How can a small protein grip a surface where oily side chains lie among charged ones, and backbone groups need hydrogen-bond partners? This site on a cupin from Enterococcus poses that problem: its strands mix leucines and aromatic residues with aspartate, glutamate, lysine and arginine.

The target sequence: MNKRKPKIVKQNEALSLKKENGTEVDYFLFDKFEVHTNIIPAGCVQDWHSHQAIEEIIVVNEGTLLLEWFENTIVKENVGIGEIIRMNNSIHRLSNQGSLDAKCLIFRFVSPADSQSDIIKNDKKVYSDEEVQGFLSK

The starting design, a 66-residue minibinder: RRIRITFEEVRAILAEMSPAVRRLLRRRAPFADGDDDEVAHLIDLYQQGEDVELPPSLVAVLERNA

Backbone model:
Amino acid sequence: MNKRKPKIVKQNEALSLKKENGTEVDYFLFDKFEVHTNIIPAGCVQDWHSHQAIEEIIVVNEGTLLLEWFENTIVKENVGIGEIIRMNNSIHRLSNQGSLDAKCLIFRFVSPADSQSDIIKNDKKVYSDEEVQGFLSK
Amino acid sequence: RRIRITFEEVRAILAEMSPAVRRLLRRRAPFADGDDDEVAHLIDLYQQGEDVELPPSLVAVLERNA
Repeated sequence: MNKRKPKIVKQNEALSLKKENGTEVDYFLFDKFEVHTNIIPAGCVQDWHSHQAIEEIIVVNEGTLLLEWFENTIVKENVGIGEIIRMNNSIHRLSNQGSLDAKCLIFRFVSPADSQSDIIKNDKKVYSDEEVQGFLSK
Repeated sequence: RRIRITFEEVRAILAEMSPAVRRLLRRRAPFADGDDDEVAHLIDLYQQGEDVELPPSLVAVLERNA
């Protein structure tokens, strides 16, 4: 039948590292992108850094993180549950100023040079239940 | 199997990485963004079947989690 299938990666398959600042990272590594999960303990302050070539998208799942970044001055924003950060190669740091662990998902990938919006907009193919049942008889 | 590594083990592994292993990581794991991430990528390459020289401290971690 169809040779392409989803890949399900369970938490018990993830590599887990605990950083010096106490952040626990689970790594889900694929050839064209990465997914990390972070548990960032209360009081943790990450180093100032930037990414030179990659996109980094962060989704806060639990708690609140303080995002600081440099433009002409240091700008600060609290980021809460369900909010999304596109780091956009900024000079930044994250910290957990709260009293509880914060949790986030991190997606890291190299962005194509050209806009992909036409491909994304037009890439979906929908199948009826009847079409899928027809595949079973082949 | 979930592999858990402490901060101290990561530091030991990084100190034991050969220049050859570090060059391999730059080629095969371009997303690695710092020393801790390099350890995660080295383990991933090993699990994919790459013939890589494993630092002794990493061997100990893998044996503990076997």

All structures and binding changes here are computed from predicted interfaces, not measured. Each variant makes mutations in the current lead, the best binder so far.

Problem: What follows from mutating loop aspartate 33 to glutamine and fourth-helix valine 59 to glutamate?

Solution: Computed binding is about the same, so the starting design remains the current lead. Binder Asp33 rests against target His51, whereas Gln33 finds no lasting partner, and position 59 has none in either form. The His51 contact seems to matter little.

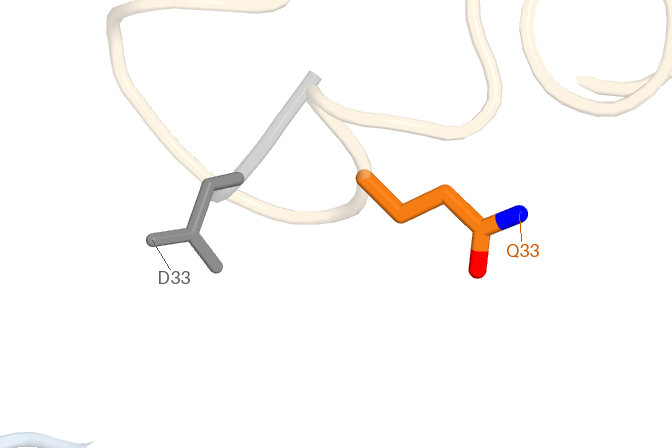
Aspartate 33 to glutamine, with the old binder laid onto the new pose, the old side chain gray and the new orange; target residues, blue elsewhere, are too distant to draw. In every panel, a dashed line is a polar contact in that particular model; the text counts only contacts that most of the models share.

Problem: How does a variant fare with arginine 11 to alanine in the first helix, plus histidine 41 to arginine and aspartate 44 to tryptophan in the third?

Solution: The predicted effect is positive, and this becomes the current lead. Binder His41 hydrogen-bonds to target Glu34; the longer, positive Arg41 forms a salt bridge there and reaches the target backbone at Phe30 and Phe33. Binder Asp44 meets only target Leu29, while Trp44 spreads over Leu29, Phe30 and Asp31 and hydrogen-bonds to the Leu29 backbone. Binder Ala11 gives up a marginal contact with target Glu20. The third-helix pair probably explains the gain, though no mutation is isolated.

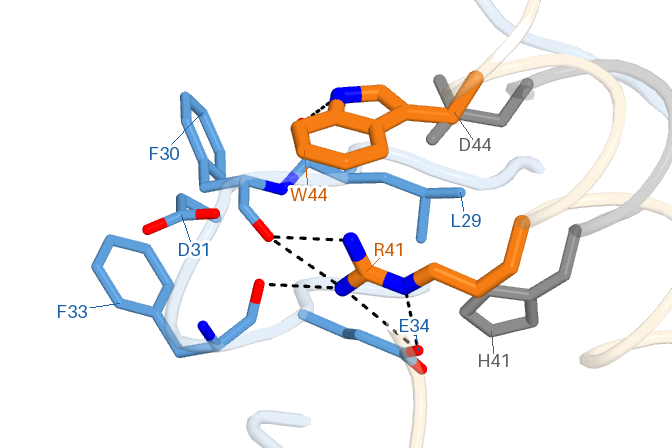
Histidine 41 to arginine and aspartate 44 to tryptophan beside target Leu29, Phe30, Asp31 and Glu34.

Problem: What does isoleucine 5 to tryptophan do in the binder's strand?

Solution: Computed binding goes down sharply. Binder Ile5 sits against target Leu15 and Leu17, its backbone paired with Ser16. The variant cannot be placed reliably, suggesting that this version of the binder does not accommodate the bulky ring.

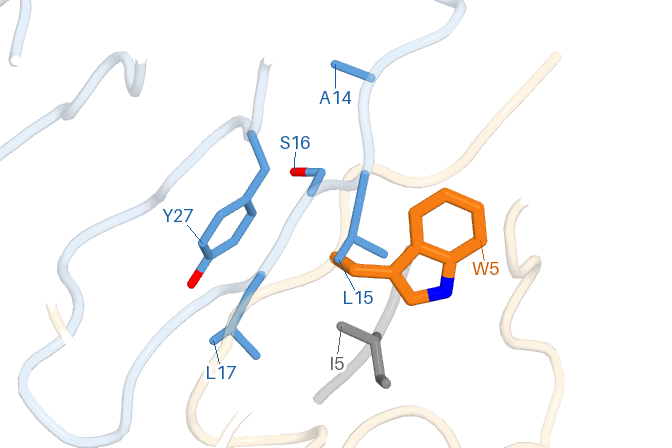
Isoleucine 5 to tryptophan, laid onto the earlier pose, near target Leu15, Leu17 and Tyr27.

Problem: What about two loop mutations, arginine 1 to tryptophan and aspartate 33 to glutamine?

Solution: The predicted effect is neutral, and neither is kept. Binder position 1 only grazes target Asn12, and as tryptophan Glu13 too. Binder Gln33 retains a hydrogen bond to target His51 but trades a salt bridge with Arg108 for contact with Ile54, perhaps an even exchange.

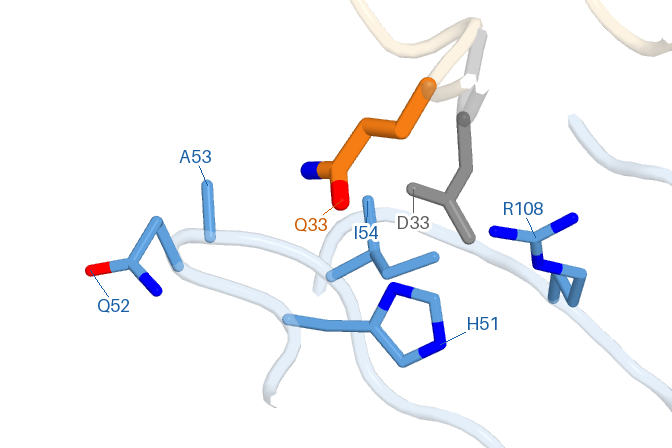
Aspartate 33 to glutamine near target His51, Ile54 and Arg108.

Problem: What comes of combining strand isoleucine 3 to valine, loop phenylalanine 31 to valine and third-helix aspartate 36 to asparagine?

Solution: The combination is computed to be unfavorable, with no dependable binding geometry. In the current lead, Ile3 contacts target Leu15, Phe31 lies against target Lys32 and Glu34, and Asp36 pairs with target Lys19. Shrinking two hydrophobic side chains and removing a charge could each contribute.

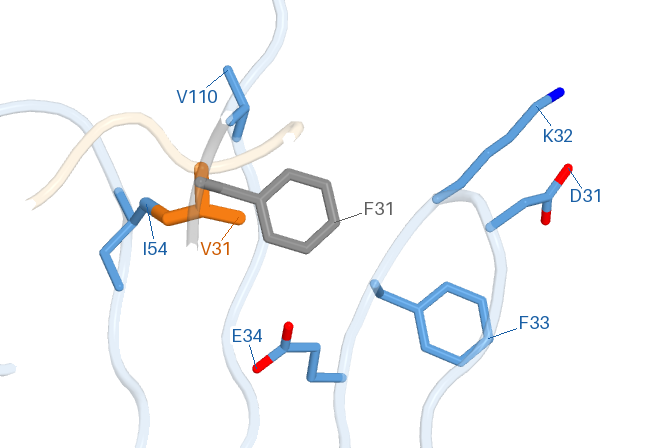
Phenylalanine 31 to valine near target Lys32, Phe33, Glu34 and Val110.

Problem: How does arginine 1 to tryptophan, at the binder's tip, combine with isoleucine 5 to tryptophan?

Solution: The predicted effect is strongly negative, and the binder's placement is uncertain. Since the mutation at position 5 does this alone, disturbed packing against target Leu15 and Leu17 is the likelier cause.

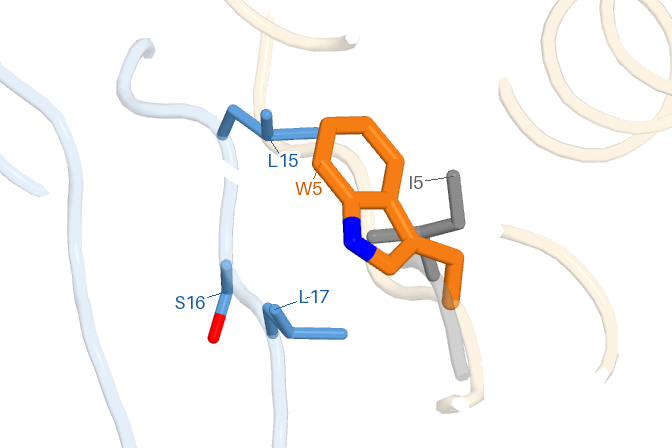
Isoleucine 5 to tryptophan, laid onto the earlier pose, beside target Leu15, Ser16 and Leu17.

Problem: What does aspartate 33 to glutamine do by itself?

Solution: Computed binding holds roughly steady, and the current lead stands. The binder's neutral amide keeps the hydrogen bond to target His51 and loses the salt bridge to Arg108, which therefore appears dispensable.

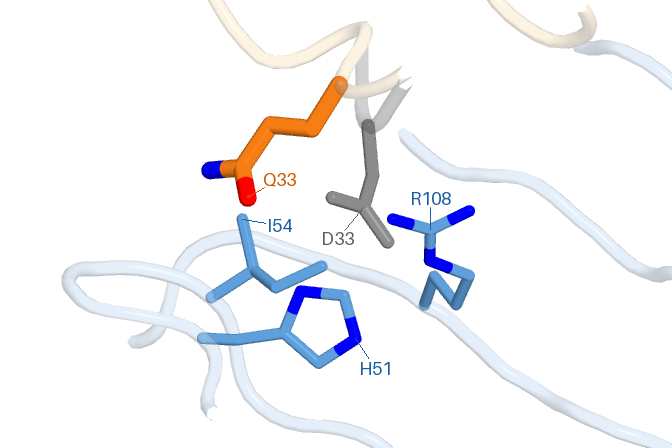
Aspartate 33 to glutamine with target His51, Ile54 and Arg108.

Problem: What happens when isoleucine 5 to tryptophan joins first-helix phenylalanine 7 to glutamate, aspartate 33 to glutamine and aspartate 36 to asparagine?

Solution: Computed binding goes up, and all four enter the current lead. Binder Trp5 keeps isoleucine's contacts with target Leu15 and Leu17 and extends to Tyr27. Where binder Phe7 simply leans on target Glu20, Glu7 also touches Lys19 and hydrogen-bonds to the backbone of Lys18 and Glu20, despite the latter's like charge. Binder Asn36 keeps target Leu17 but releases Lys19 and Tyr27, while binder Gln33 lies against target His51, Ile54 and Arg108.

The mutations at binder positions 7 and 36 may let the large ring settle, though credit cannot be divided. A mutation that is costly alone can belong to a favorable combination.

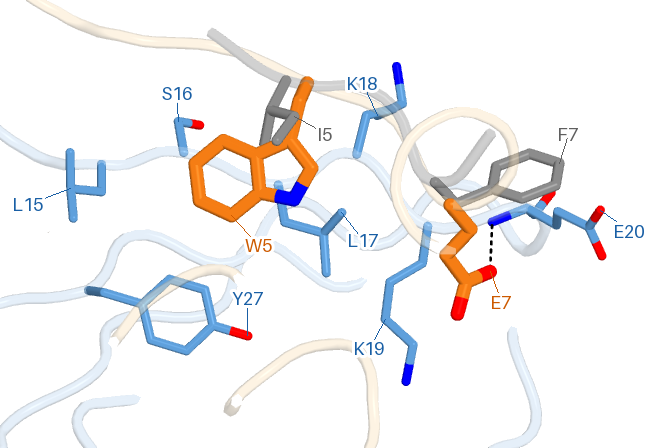
Isoleucine 5 to tryptophan and phenylalanine 7 to glutamate along target Leu15 through Glu20 and Tyr27.

Problem: How does the binder respond to proline 30 to isoleucine and phenylalanine 31 to methionine, both in a loop?

Solution: The predicted effect is negative. Binder Phe31 nestles among target Lys32 through Glu34 and Arg108 through Val110, and binder Pro30 brushes target Asp31. Neither replacement holds a contact, so the aromatic ring, proline's rigidity or both probably matter.

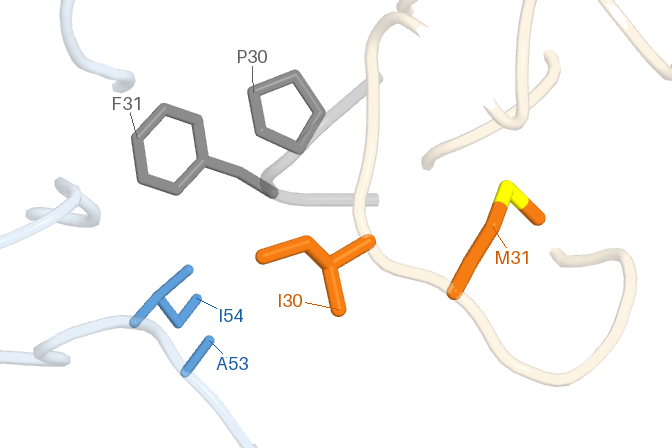
Proline 30 to isoleucine and phenylalanine 31 to methionine, with the old binder laid onto the new pose, near target Ala53 and Ile54.

Problem: What results from arginine 1 to lysine with third-helix alanine 40 to leucine?

Solution: Computed binding goes down. Binder Lys1 loses only glancing contacts. Binder Leu40 meets target Tyr27 as alanine does, but binder Trp5 loses that tyrosine and Ile3 loses target Leu15. The larger side chain may crowd the binder's strand aside.

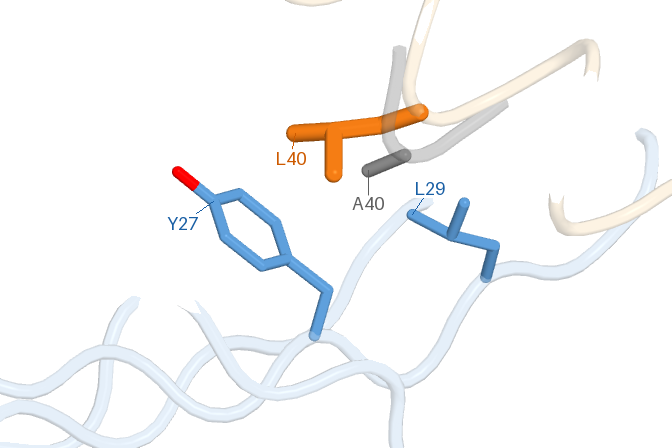
Alanine 40 to leucine beside target Tyr27 and Leu29.

Problem: What is the effect of tryptophan 5 to glutamine, glutamate 7 to aspartate and tryptophan 44 to tyrosine?

Solution: This variant is computed to be highly unfavorable, and no trustworthy pose emerges. All three side chains shrink, plausibly weakening both the hold on target Leu15 through Glu20 and the cover over Leu29 through Asp31.

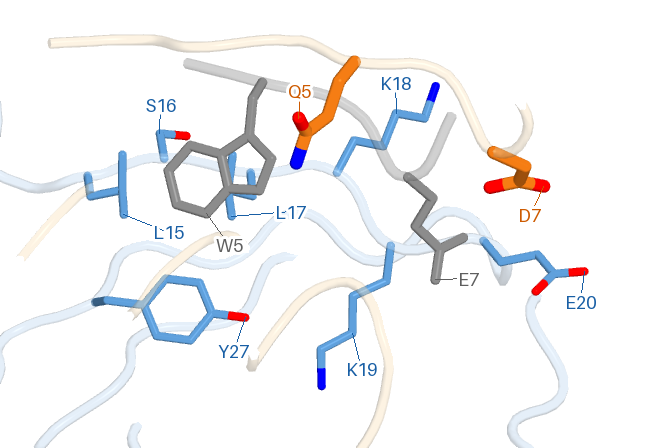
Tryptophan 5 to glutamine and glutamate 7 to aspartate near target Leu15 through Glu20 and Tyr27.

Problem: What does glutamate 9 to aspartate do in the first helix?

Solution: It is computed to be favorable and joins the current lead. Neither residue steadily touches the target. Binder Glu8 no longer sits close to target Glu20, which may ease repulsion, but direct contacts do not explain the gain.

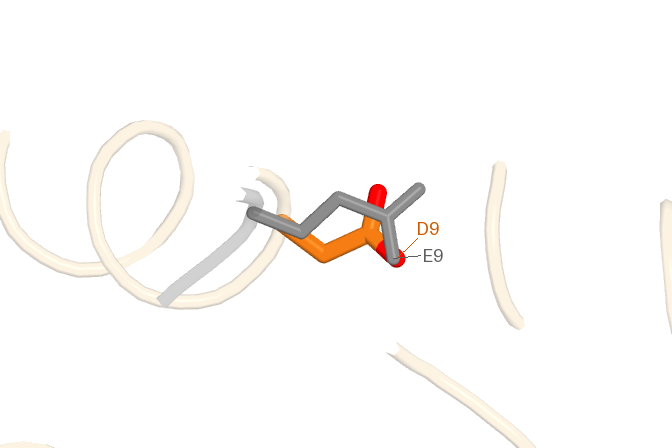
Glutamate 9 to aspartate, with no target residue near enough to draw.

Problem: How does third-helix glutamate 38 to glutamine fare with valine 59 to glutamate?

Solution: Computed binding goes up, and both are carried forward. Neither position has a stable target contact before or after. Elsewhere, binder Pro30 gains target Lys32 and binder Phe31 gains target Ile54 and Arg108, while binder Gln33 leaves target His51 and Ile54. The benefit may be indirect, through this loop, but its cause is unclear.

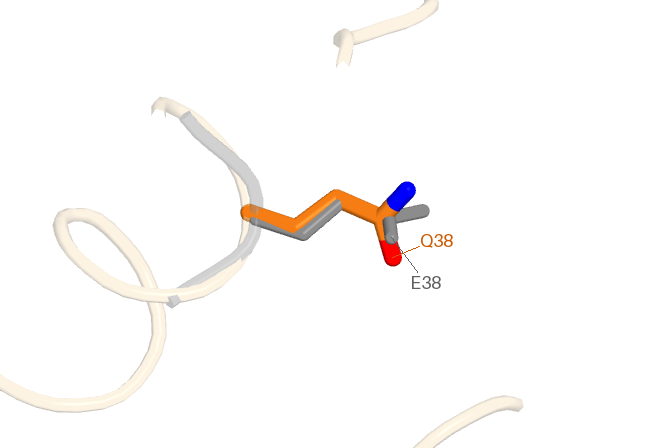
Glutamate 38 to glutamine, with no target residue in drawing range.

Problem: What follows from loop arginine 2 to isoleucine with alanine 40 to tryptophan?

Solution: The predicted effect is strongly negative, leaving the pose unresolved. Binder Arg2 hydrogen-bonds to target Ser16 and forms a salt bridge with Asp26, which isoleucine's side chain cannot do. Tryptophan may also be too large for the place binder Ala40 occupies against target Tyr27.

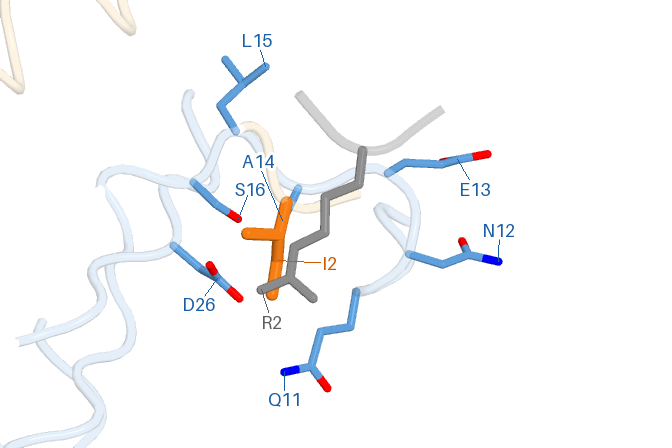
Arginine 2 to isoleucine, laid onto the earlier pose, near target Asn12, Ser16 and Asp26.

Problem: What about tryptophan 5 to aspartate with glutamate 7 to tyrosine?

Solution: Computed binding goes down steeply. Binder Asp5 keeps none of tryptophan's packing or backbone pairing, and the binder also loses backbone bonds to target Asn12 and Ala14. Binder Tyr7 contacts target Lys18 and Glu20 but loses Lys19. A short, charged side chain at position 5 probably suits the target's leucines poorly.

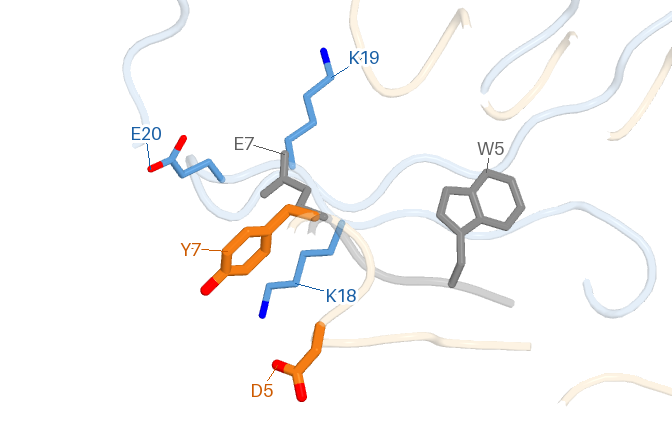
Tryptophan 5 to aspartate and glutamate 7 to tyrosine, with the old binder laid onto the new pose, near target Lys18, Lys19 and Glu20.

Problem: How does a variant fare with tryptophan 5 to valine, arginine 41 to leucine and tryptophan 44 to tyrosine?

Solution: It is computed to be very unfavorable and cannot be positioned with confidence. Leucine cannot reproduce binder Arg41's salt bridge to target Glu34, and both tryptophans give way to smaller surfaces. Any of these losses may be responsible.

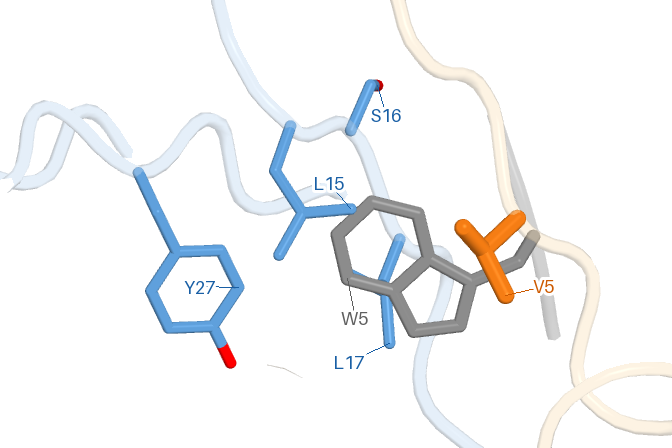
Tryptophan 5 to valine beside target Leu15, Ser16, Leu17 and Tyr27.

The best design overall is the lead formed by adding glutamate 38 to glutamine and valine 59 to glutamate. It also carries Trp5, Glu7, Asp9, Ala11, Gln33, Asn36, Arg41 and Trp44. Its interface is confidently modelled, and its predicted binding is far better than the starting design's.

Its sequence: RRIRWTEEDVAAILAEMSPAVRRLLRRRAPFAQGDNDQVARLIWLYQQGEDVELPPSLEAVLERNA

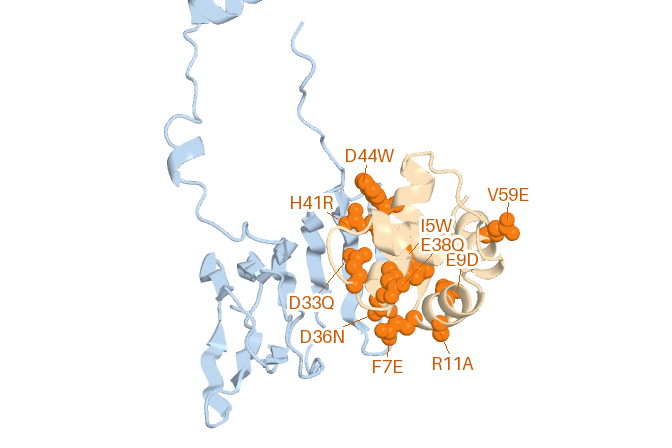
The whole final complex, with the target pale blue, the binder pale orange and side chains that differ from the start as orange spheres.

For this target, the predictions favor a binder strand that pairs with the target backbone from Ala14 to Lys18, with binder Arg2 and Arg4 meeting target Asp26 and Glu24. Binder position 5 needs a hydrophobic side chain over target Leu15 and Leu17, with tryptophan favored only alongside binder Glu7, Gln33 and Asn36. On the third helix, they favor positive Arg41 opposite target Glu34, broad aromatic Trp44 over target Leu29 through Asp31, and a small residue at position 40. Binder Asp37, never varied, pairs with target Arg108, and the binder's loop does best retaining Pro30 and aromatic Phe31.

The predictions argue against bulk at binder position 40, polar side chains at 5, smaller ones at 31 or 44, and hydrophobic replacements for Arg2 or Arg41, although each of these warnings rests on mutations made in combination.